Interviewer: The target is a nucleotidyltransferase family protein from bacteria, and the binder is a nanobody.

Target sequence, numbered from its first residue: MTNEQLKTEADLIIHRAGLPELFGAYARWFIGGSYSYDLMCWRDLDVYVLDPEHDLKHCFDVSYEVTKRLAAKKARFTNNLGGKPNGLYWGIKLGDERQGAWKLDLWFLDTAAYEQHEQYSAEMRRRLRPETRSVILEIKEAYWRRREYRDTITGDLIYRAVLDQGVCSVADFELVAHD

Starting nanobody, numbered straight along the chain and not by an antibody scheme: QVQLVESGGGLVQPGGSLRLSCAASGSDISKNINGWYRQAPGKQRELVAHISSSGYPYYADSVKGRFTISRDNAKNTVYLQMNSLKPEDTAVYYCNELKKDVPVFTIEQLLAAVSWGQGTQVTVSS

A model of the two together, with the target as the first chain:
Amino acid sequence: MTNEQLKTEADLIIHRAGLPELFGAYARWFIGGSYSYDLMCWRDLDVYVLDPEHDLKHCFDVSYEVTKRLAAKKARFTNNLGGKPNGLYWGIKLGDERQGAWKLDLWFLDTAAYEQHEQYSAEMRRRLRPETRSVILEIKEAYWRRREYRDTITGDLIYRAVLDQGVCSVADFELVAHD
Amino acid sequence: QVQLVESGGGLVQPGGSLRLSCAASGSDISKNINGWYRQAPGKQRELVAHISSSGYPYYADSVKGRFTISRDNAKNTVYLQMNSLKPEDTAVYYCNELKKDVPVFTIEQLLAAVSWGQGTQVTVSS
Repeated sequence: MTNEQLKTEADLIIHRAGLPELFGAYARWFIGGSYSYDLMCWRDLDVYVLDPEHDLKHCFDVSYEVTKRLAAKKARFTNNLGGKPNGLYWGIKLGDERQGAWKLDLWFLDTAAYEQHEQYSAEMRRRLRPETRSVILEIKEAYWRRREYRDTITGDLIYRAVLDQGVCSVADFELVAHD
Repeated sequence: QVQLVESGGGLVQPGGSLRLSCAASGSDISKNINGWYRQAPGKQRELVAHISSSGYPYYADSVKGRFTISRDNAKNTVYLQMNSLKPEDTAVYYCNELKKDVPVFTIEQLLAAVSWGQGTQVTVSS
């Protein structure tokens, strides 16, 4: 699946779940992660909502609607207040994402955490070039189904290896990652 | 079956305006989610705007403040008002309808729940 094909599916999911309407009462929200800087290689959406109030019932009501509208197979709540990032998290899975099902990460964040994610996305959009984008996607394609992905190997680690350390291949990344 | 017919495209100068229409038949637009997408030559189709079944609009950043999506339930028609047009708005514009009340347990069901129009050309040039 290309980034463009994945973004088209993502746009259908975003609007099938009615995310703009559900989040209309919040001051700000955005779709971050690979969607926002065109590095999608698997069915993953990161949704960030500016919510310094953290009204638990209201956040559950919104997350219930998302879960229901998408007929999600699994939903996991994590109270991450006081942690990094500071907020409330719902992991919403339409099936097994390693088998090609969509996964939605929904974050209700305090102001500082929200702005950090927004700034991160903006910096990625500014720094990425066609050649570095191609290398990153090649490395992500080699790793995203692996068990260590999102454990010891993260998207951020891959991005920093390519953008900061000049890694230019999967083989180069494997040398750096084992170091 | 659902048919969506776009109209209102054409040639316009930069800074001009156009109003696109998407007439639906075989469905009730008040119960569904409607959208406008566009595709320029050699580029991928991209989202322009959506309107929810309750009338809540959403716009891509590139058109926010310039374009307005609306609908007339009595005419079963969705509109896209395009103001302050720029050369980069040149594209074929497609409307779509995403069924709200059909279960979508798989991506194949989600894709089958969307219907697309044939498209209307918008050209912005001097």

Every structure and every effect on binding discussed here is inferred by computer; none of it has been observed in an experiment.

The first mutant combines I33L in the first binding loop (CDR1) with H50E and Y58K in the second (CDR2). How does it fare?

Designer: It is predicted to destabilize the complex severely, so the starting design remains the working design. There, the binder's Ile33, His50 and Tyr58 all pack on the target's His15. His50 also hydrogen-bonds to it, and Tyr58 reaches Pro20 and Trp29. For the mutant, the model finds no placement reliable enough to read new contacts from. The trouble probably lies around His15, where all three replacements fall, but nothing here separates them.

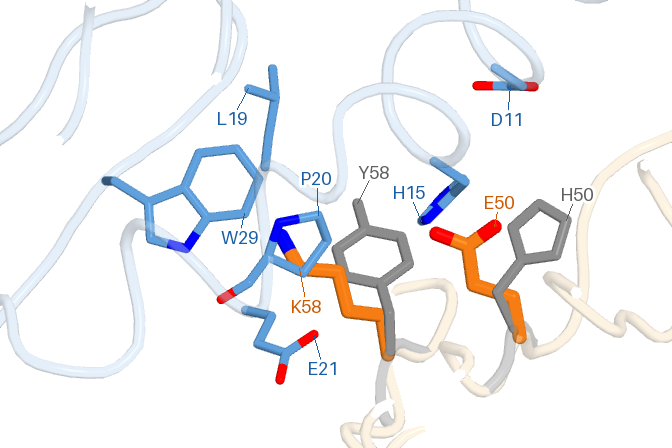
Binder replacements Y58K and H50E laid onto the earlier design's pose, with old side chains in gray, new ones in orange, and target residues including His15, Pro20 and Trp29 in blue. Only one of the repeated predictions is pictured each time, with dashes for its possible hydrogen bonds; the text follows the consensus of the predictions, so the two can differ.

Interviewer: Next is a single replacement in the long third loop (CDR3), K100E. What does reversing that charge do?

Designer: It is expected to enhance affinity, and Glu100 enters the working design. The listed contact is the same before and after: the backbone of residue 100 hydrogen-bonds to the target's Arg16. What differs is the side chain. Lys100 places a positive charge near a positively charged arginine, whereas Glu100 brings a negative one. Relief of that repulsion is a likely reason, though the contacts alone don't prove it.

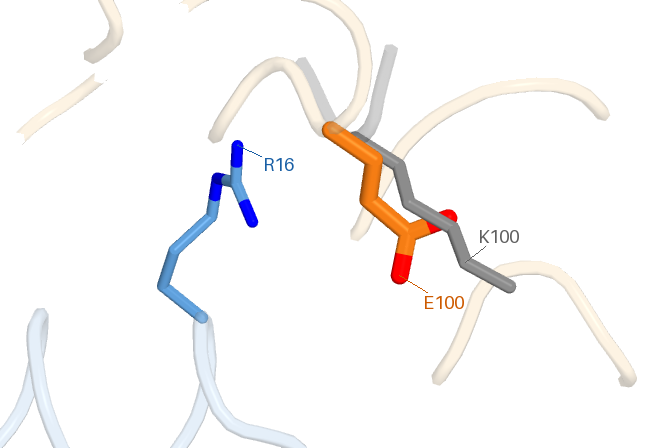
The binder's K100E replacement beside the target's Arg16.

Interviewer: Now two replacements that trim aromatic side chains: Y56S in CDR2 and F105L in CDR3.

Designer: This mutant is much less likely to bind, by the model, and it is set aside. Tyr56 packs on the target's Pro20 and Glu21, while Ser56 keeps only Glu21. Phe105 packs on Ala71 and Lys73, while Leu105 makes just a marginal contact with Ala71. Elsewhere, Ser52 loses its hydrogen bond to Glu21, and the binder's Glu100 now sits close to that same acidic residue. Two smaller side chains probably cover the target less well, but their shares can't be divided.

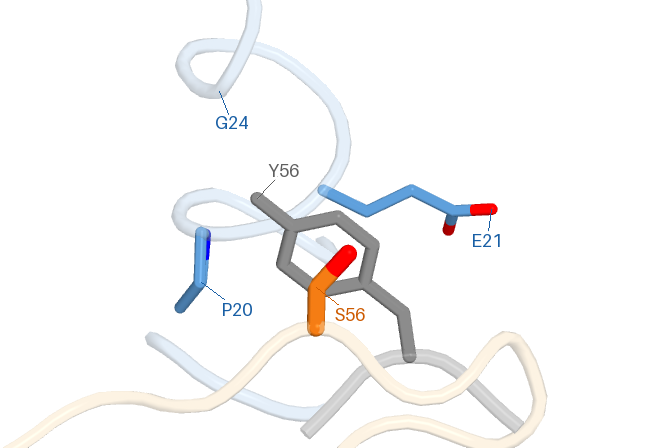
The binder's Y56S replacement near the target's Pro20, Glu21 and Gly24.

Interviewer: What about E100W together with V104E, both in CDR3?

Designer: The pair is computed to be strongly unfavorable, so Glu100 and Val104 stay. In the working design, Glu100 offers its backbone hydrogen bond to Arg16, and Val104 packs on Arg16 and Leu70. The mutant has no dependable pose, so the fate of those contacts is unknown. One plausible factor is that E100W removes a negative charge from beside Arg16 and adds bulk, but V104E changes at the same time.

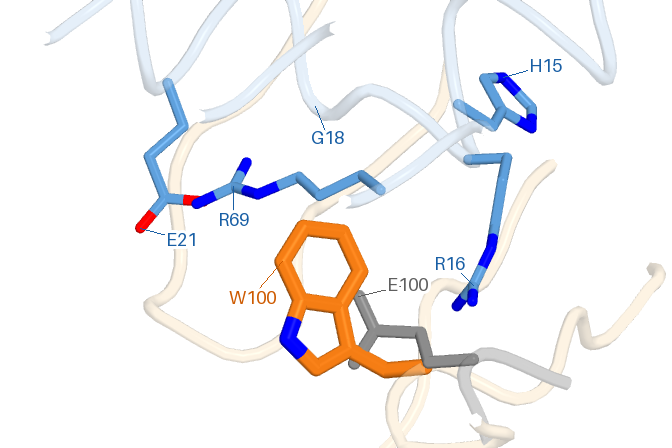
The binder's E100W replacement, with target residues including His15, Arg16 and Glu21.

Interviewer: Back to CDR2, with H50Q and Y58D. Both positions face different replacements from those in the first mutant.

Designer: This time the complex is predicted to be stabilized, and both replacements are carried forward. Gln50 does what His50 does, packing on the target's His15 and hydrogen-bonding to it. Asp58 gives up Tyr58's packing on His15 but gains a hydrogen bond to it, and still packs on Pro20. Val104 loses its contact with Leu70. An acidic side chain is a natural polar partner for histidine, which may account for the gain, although the two replacements arrive together.

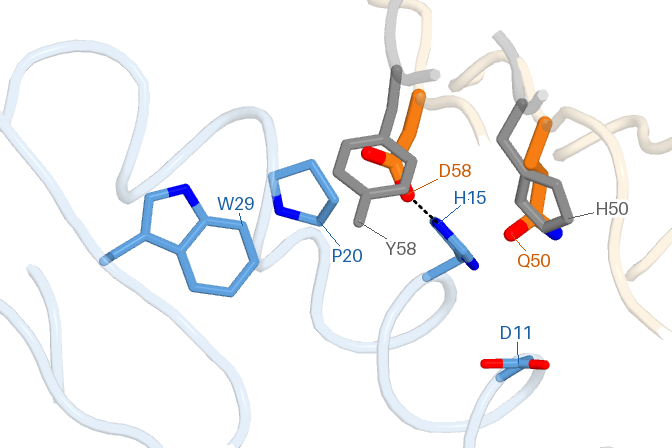
The binder's Y58D and H50Q replacements around the target's Asp11, His15, Pro20 and Trp29.

Interviewer: Then a mutant with three charge changes: S54K in CDR2, plus K99D and I107K in CDR3.

Designer: Affinity is expected to fall sharply, and the working design is unchanged. It has Ser54 hydrogen-bonding to the target's Glu21, the backbone of Lys99 hydrogen-bonding to Arg16, and Ile107 packing on Glu9. No trustworthy pose emerges for the mutant. Putting a charged lysine where the nonpolar Ile107 packs may be costly, but any of the three could be responsible.

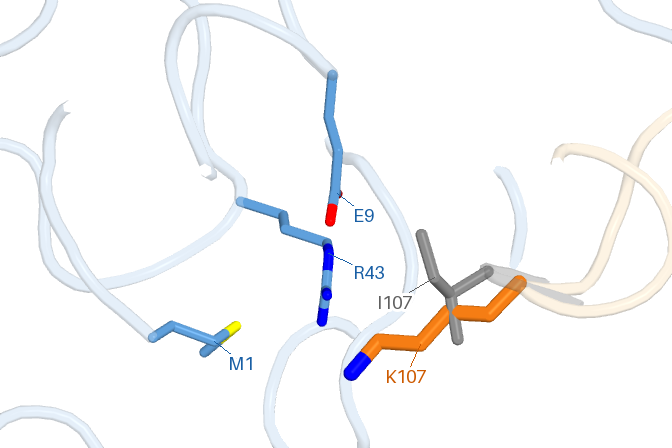
The binder's I107K replacement laid onto the earlier design's pose, near the target's Met1, Glu9 and Arg43.

Interviewer: Consider Q50H, which restores the original residue in CDR2, along with K99R and E100Q in CDR3.

Designer: The model sees practically no difference, so this mutant doesn't displace the working design. His50 packs on and hydrogen-bonds to the target's His15, just as Gln50 does. Arg99 and Gln100 both keep their backbone hydrogen bonds to Arg16, and Ile33 gains packing on Arg16. The replacements are mild: K99R preserves charge, and E100Q stays polar without restoring a positive charge at position 100. That probably explains the even result, though small opposing effects could also cancel.

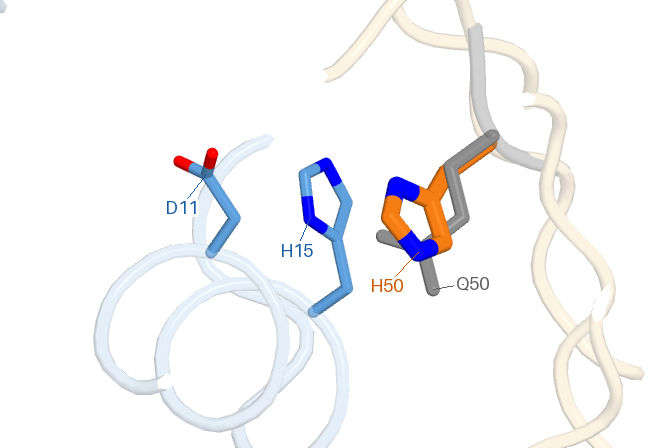
The binder's Q50H replacement near the target's Asp11 and His15.

Interviewer: A single replacement in CDR3 next: V104I. Does a slightly larger nonpolar side chain matter?

Designer: Hardly, by the model: predicted binding is about level, and Val104 is retained. Valine and isoleucine both pack on the target's Arg16. They are similar in character and differ little in size, so this part of the interface apparently accepts either.

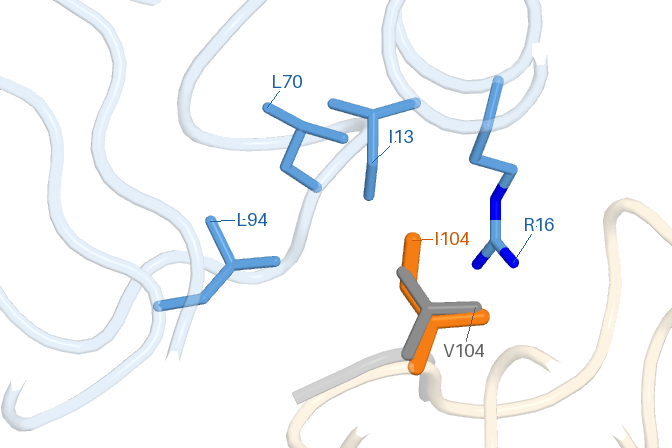
The binder's V104I replacement, with the target's Ile13, Arg16, Leu70 and Leu94.

Interviewer: How about D58S in CDR2 with F105M and I107D in CDR3?

Designer: That combination is predicted to destabilize the complex badly, and none of it is kept. At stake are Asp58's hydrogen bond to the target's His15 and packing on Pro20, Phe105's packing on Ala71 and Lys73, and Ile107's packing on Glu9. The model offers no pose firm enough to show what replaces them. Asp107 would put a charge in a nonpolar residue's place, a likely contributor but not an isolated one.

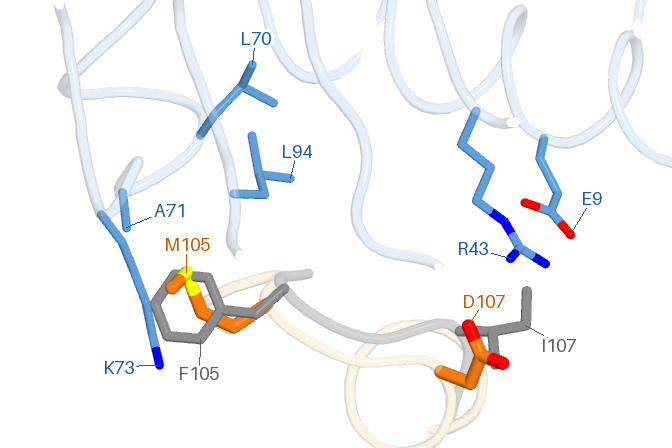
The binder's F105M and I107D replacements laid onto the earlier design's pose, near target residues including Glu9, Ala71 and Lys73.

Interviewer: The following mutant has Y56D in CDR2 and L110W in CDR3.

Designer: It is far less likely to bind, by the model, so Tyr56 and Leu110 remain. Tyr56 packs on the target's Pro20 and Glu21, and Leu110 packs on Glu9, Leu12 and Ile13. With no reliable pose, the mutant's own contacts can't be described. Asp56 would lack the aromatic ring and bring a negative charge toward Glu21, which is a reasonable suspicion. The much bulkier Trp110 could equally be at fault.

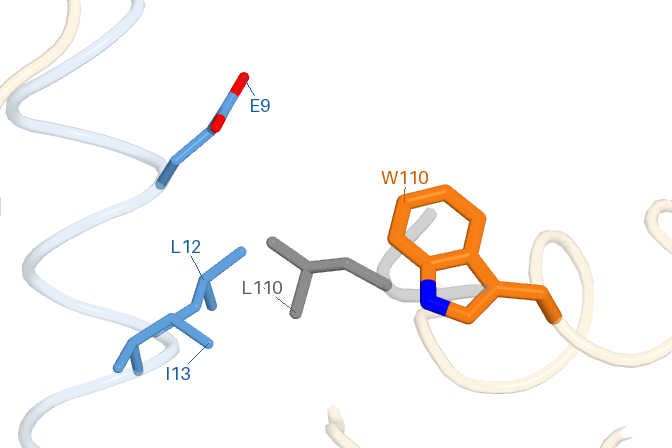
The binder's L110W replacement laid onto the earlier design's pose, near the target's Glu9, Leu12 and Ile13.

Interviewer: Position 56 again, now as Y56K, paired with V102Y in CDR3. Lysine could in principle attract Glu21.

Designer: Even so, the pair is computed to be highly unfavorable, and the working design stands. Lys56 holds no lasting contact with the target, so the hoped-for attraction doesn't appear. Tyr102 keeps the backbone hydrogen bond to Arg16 that Val102 makes. Around them, Ile107 gains packing on the target's Trp102 and Leu110 on Arg16, but Leu98 loses Leu12, Val104 loses Arg16 and Leu110 loses Glu9. Losing the tyrosine ring is the likelier problem, though V102Y may contribute.

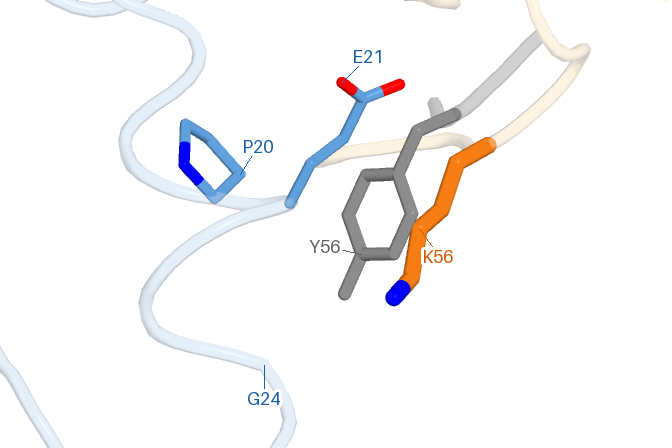
The binder's Y56K replacement near the target's Pro20, Glu21 and Gly24.

Interviewer: Then Y56G, with nothing else changed. What does it show?

Designer: It is expected to reduce affinity greatly, and here the effect belongs to one replacement. Glycine has no side chain to cover the target's Pro20 and Glu21, so Tyr56's packing vanishes. Two neighbors suffer as well: Leu47, in the framework, loses its packing on Asp11, and Ser54 loses its hydrogen bond to Glu21. Tyr56 therefore appears to support more than its own contacts, and the working design keeps it.

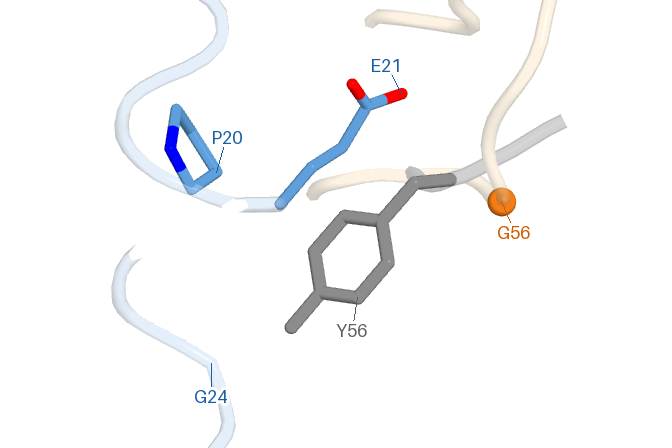
The binder's Y56G replacement near the target's Pro20, Glu21 and Gly24.

Interviewer: Two replacements within CDR2 now, Q50H and S54T.

Designer: Predicted binding is essentially unchanged, so Gln50 and Ser54 stay. His50 again matches Gln50's packing on and hydrogen bond to the target's His15. Thr54 preserves Ser54's hydrogen bond to Glu21. Serine and threonine both carry a hydroxyl group, which probably makes them interchangeable here.

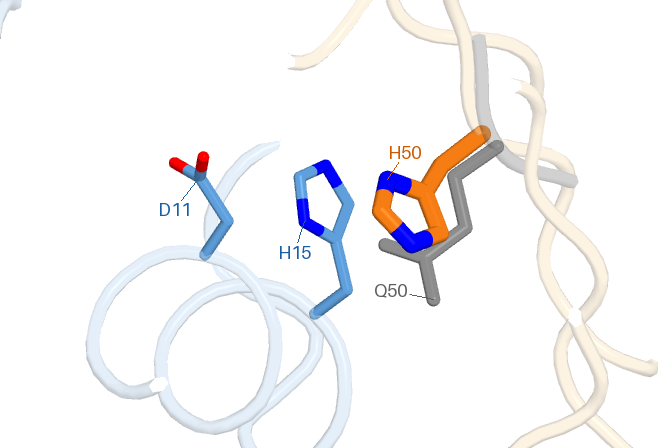
The binder's Q50H replacement, with the target's Asp11 and His15.

Interviewer: What happens with D58Q in CDR2 plus K99E and I107E in CDR3?

Designer: The complex is predicted to be strongly destabilized, and the mutant is dropped. The working design has Asp58 hydrogen-bonding to the target's His15 and packing on Pro20, Lys99 bonding to Arg16 through its backbone, and Ile107 packing on Glu9. No settled pose shows what becomes of these. Glu107 would bring an acid toward the acidic Glu9, one possible source of repulsion among three simultaneous changes.

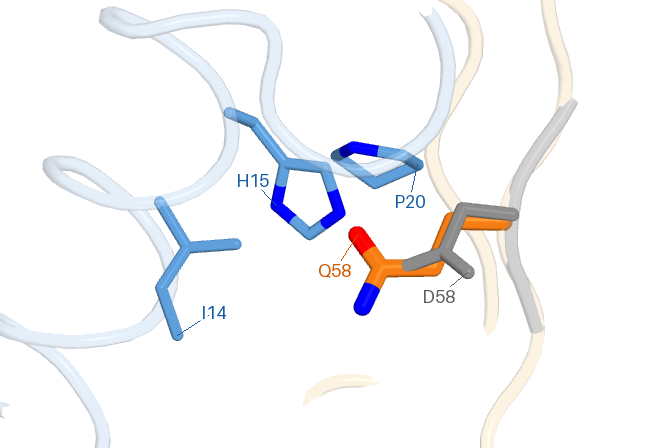
The binder's D58Q replacement laid onto the earlier design's pose, near the target's Ile14, His15 and Pro20.

Interviewer: The next mutant stays nonpolar throughout: I33V in CDR1, with F105I and L110I in CDR3.

Designer: It is nonetheless much less likely to bind, by the model, and the working design is untouched. Val33 only grazes the target's His15, where Ile33 packs. Ile105 has marginal contact with Leu70 and Ala71, in place of Phe105's packing on Ala71 and Lys73. Ile110 packs on Arg16 but gives up Glu9, Leu12 and Ile13. Being nonpolar seems not to be enough; size and shape probably matter too, though the three effects can't be told apart.

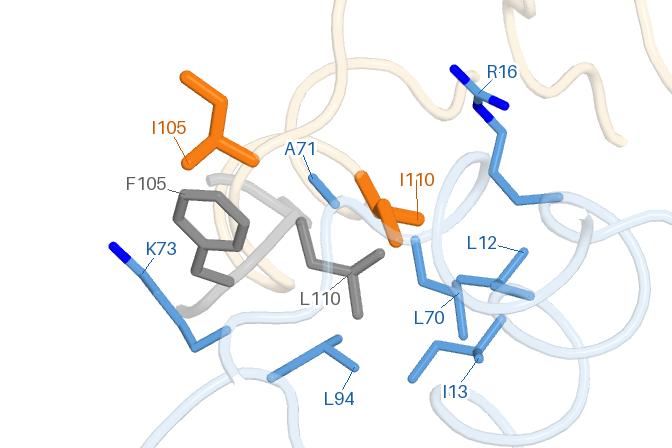
The binder's L110I and F105I replacements, with target residues including Leu12, Arg16, Ala71 and Lys73.

Interviewer: Now D28T in CDR1, with L98M and L110F in CDR3.

Designer: This mutant is computed to be favorable, and it becomes the working design with all three replacements. Residue 28 has no steady contact with the target either way. Met98 keeps Leu98's packing on Leu12 and Arg16 and adds His15. Phe110 keeps Leu12 and Ile13, trading Glu9 for Arg16. The framework's Tyr37 now packs on Thr8, and its side chain hydrogen-bonds to the backbone of Leu12. On the debit side, Gln50 loses its hydrogen bond to His15 and Val114 its packing on Leu12. Larger nonpolar contact from Phe110 may help, but the gain belongs to the set.

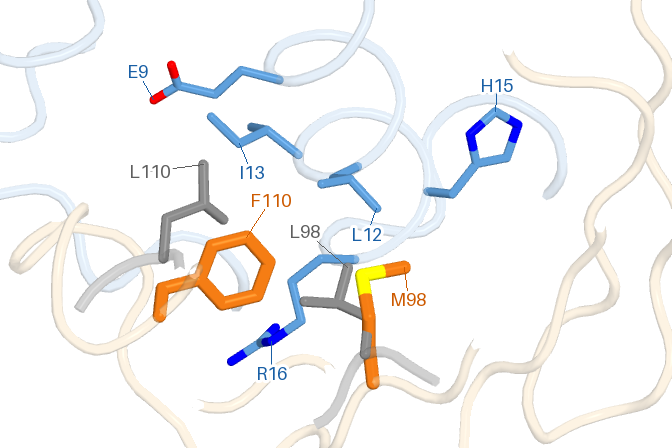
The binder's L110F and L98M replacements around the target's Glu9, Leu12, Ile13, His15 and Arg16.

Interviewer: Then F110L, which restores the earlier leucine, combined with E100S, also in CDR3.

Designer: Affinity is expected to drop heavily, so Phe110 and Glu100 stay. Leu110 still packs on the target's Leu12 and Ile13 but loses Arg16, and Tyr37 loses its contacts with Thr8 and Leu12. Gln50 regains its hydrogen bond to His15, and Val114 its packing on Leu12, without rescuing the prediction. Ser100 keeps the backbone hydrogen bond to Arg16 but lacks glutamate's negative charge. Either replacement could matter.

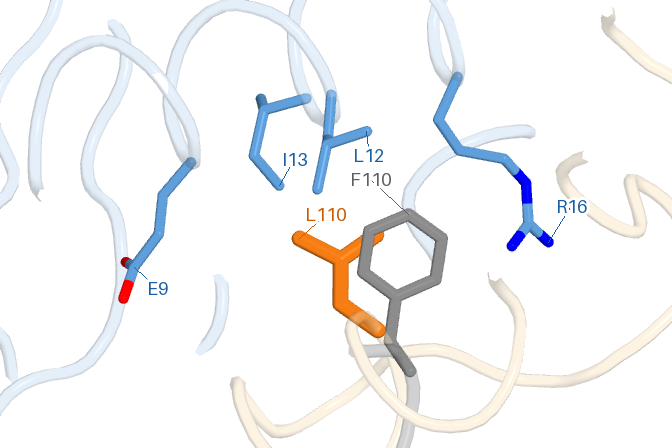
The binder's F110L replacement near the target's Glu9, Leu12, Ile13 and Arg16.

Interviewer: And S52F with Y56W in CDR2, plus M98I in CDR3?

Designer: The trio is predicted to be strongly destabilizing, and the working design holds. In it, Ser52 hydrogen-bonds to the target's Glu21. Tyr56 packs on Pro20 and Glu21, and its side chain hydrogen-bonds to the backbone of Pro20. Met98 packs on Leu12, His15 and Arg16. The mutant yields no reliable pose. Phe52 can't offer serine's hydroxyl to Glu21, a plausible cost, but the contacts don't identify a main culprit.

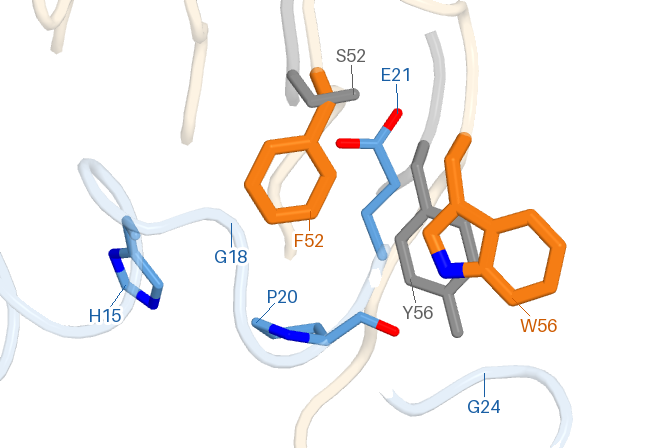
The binder's Y56W and S52F replacements, with target residues including His15, Pro20 and Glu21.

Interviewer: That completes the series. Which design comes out best?

Designer: The one carrying D28T, H50Q, Y58D, L98M, K100E and L110F. It is predicted to bind far better than the starting nanobody, and its modelled interface is confident.

Final design: QVQLVESGGGLVQPGGSLRLSCAASGSTISKNINGWYRQAPGKQRELVAQISSSGYPDYADSVKGRFTISRDNAKNTVYLQMNSLKPEDTAVYYCNEMKEDVPVFTIEQFLAAVSWGQGTQVTVSS

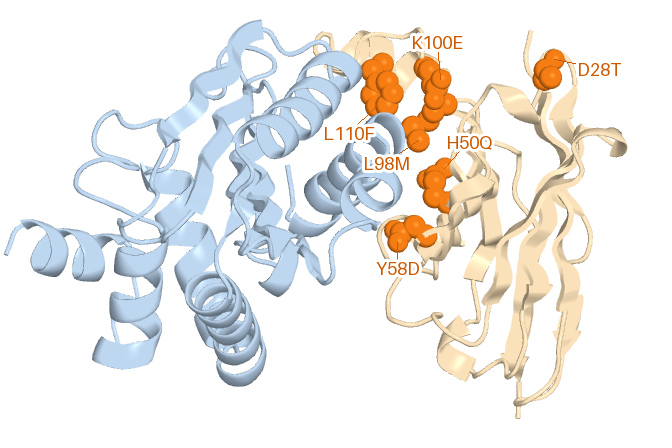
The whole final complex, with the target in pale blue, the binder in pale orange, and the side chains that differ from the start as orange spheres.

Interviewer: What, then, does this target want from a binder?

Designer: The predictions favor a tyrosine at position 56, over the target's Pro20 and Glu21. Serine, aspartate, lysine, glycine and tryptophan all appear in much weaker mutants, and glycine does so alone. Nearby, small hydroxyl side chains suit Glu21: Ser52 and Ser54 both bond to it, and threonine also serves at 54.

Around His15, polar partners do well. Glutamine and histidine look interchangeable at 50, and aspartate at 58 belongs to an improving pair. Lysine, serine and glutamine at 58 occur only in failing combinations, so the case against them is weaker.

Near Arg16, the clearest lesson is to avoid lysine at 100; glutamate is better on its own, and glutamine seems tolerable. The backbones of residues 99, 100 and 102 also bond to Arg16, so the loop's path probably matters as well as its side chains.

The rest of CDR3 favors well-fitted nonpolar side chains: Met98, valine or isoleucine at 104, Phe105, Ile107 and Phe110. Charges at 104 or 107 appear only in much weaker mutants, as do smaller or differently shaped nonpolar replacements at 105. Since those changes always come in groups, they are cautions, not settled rules.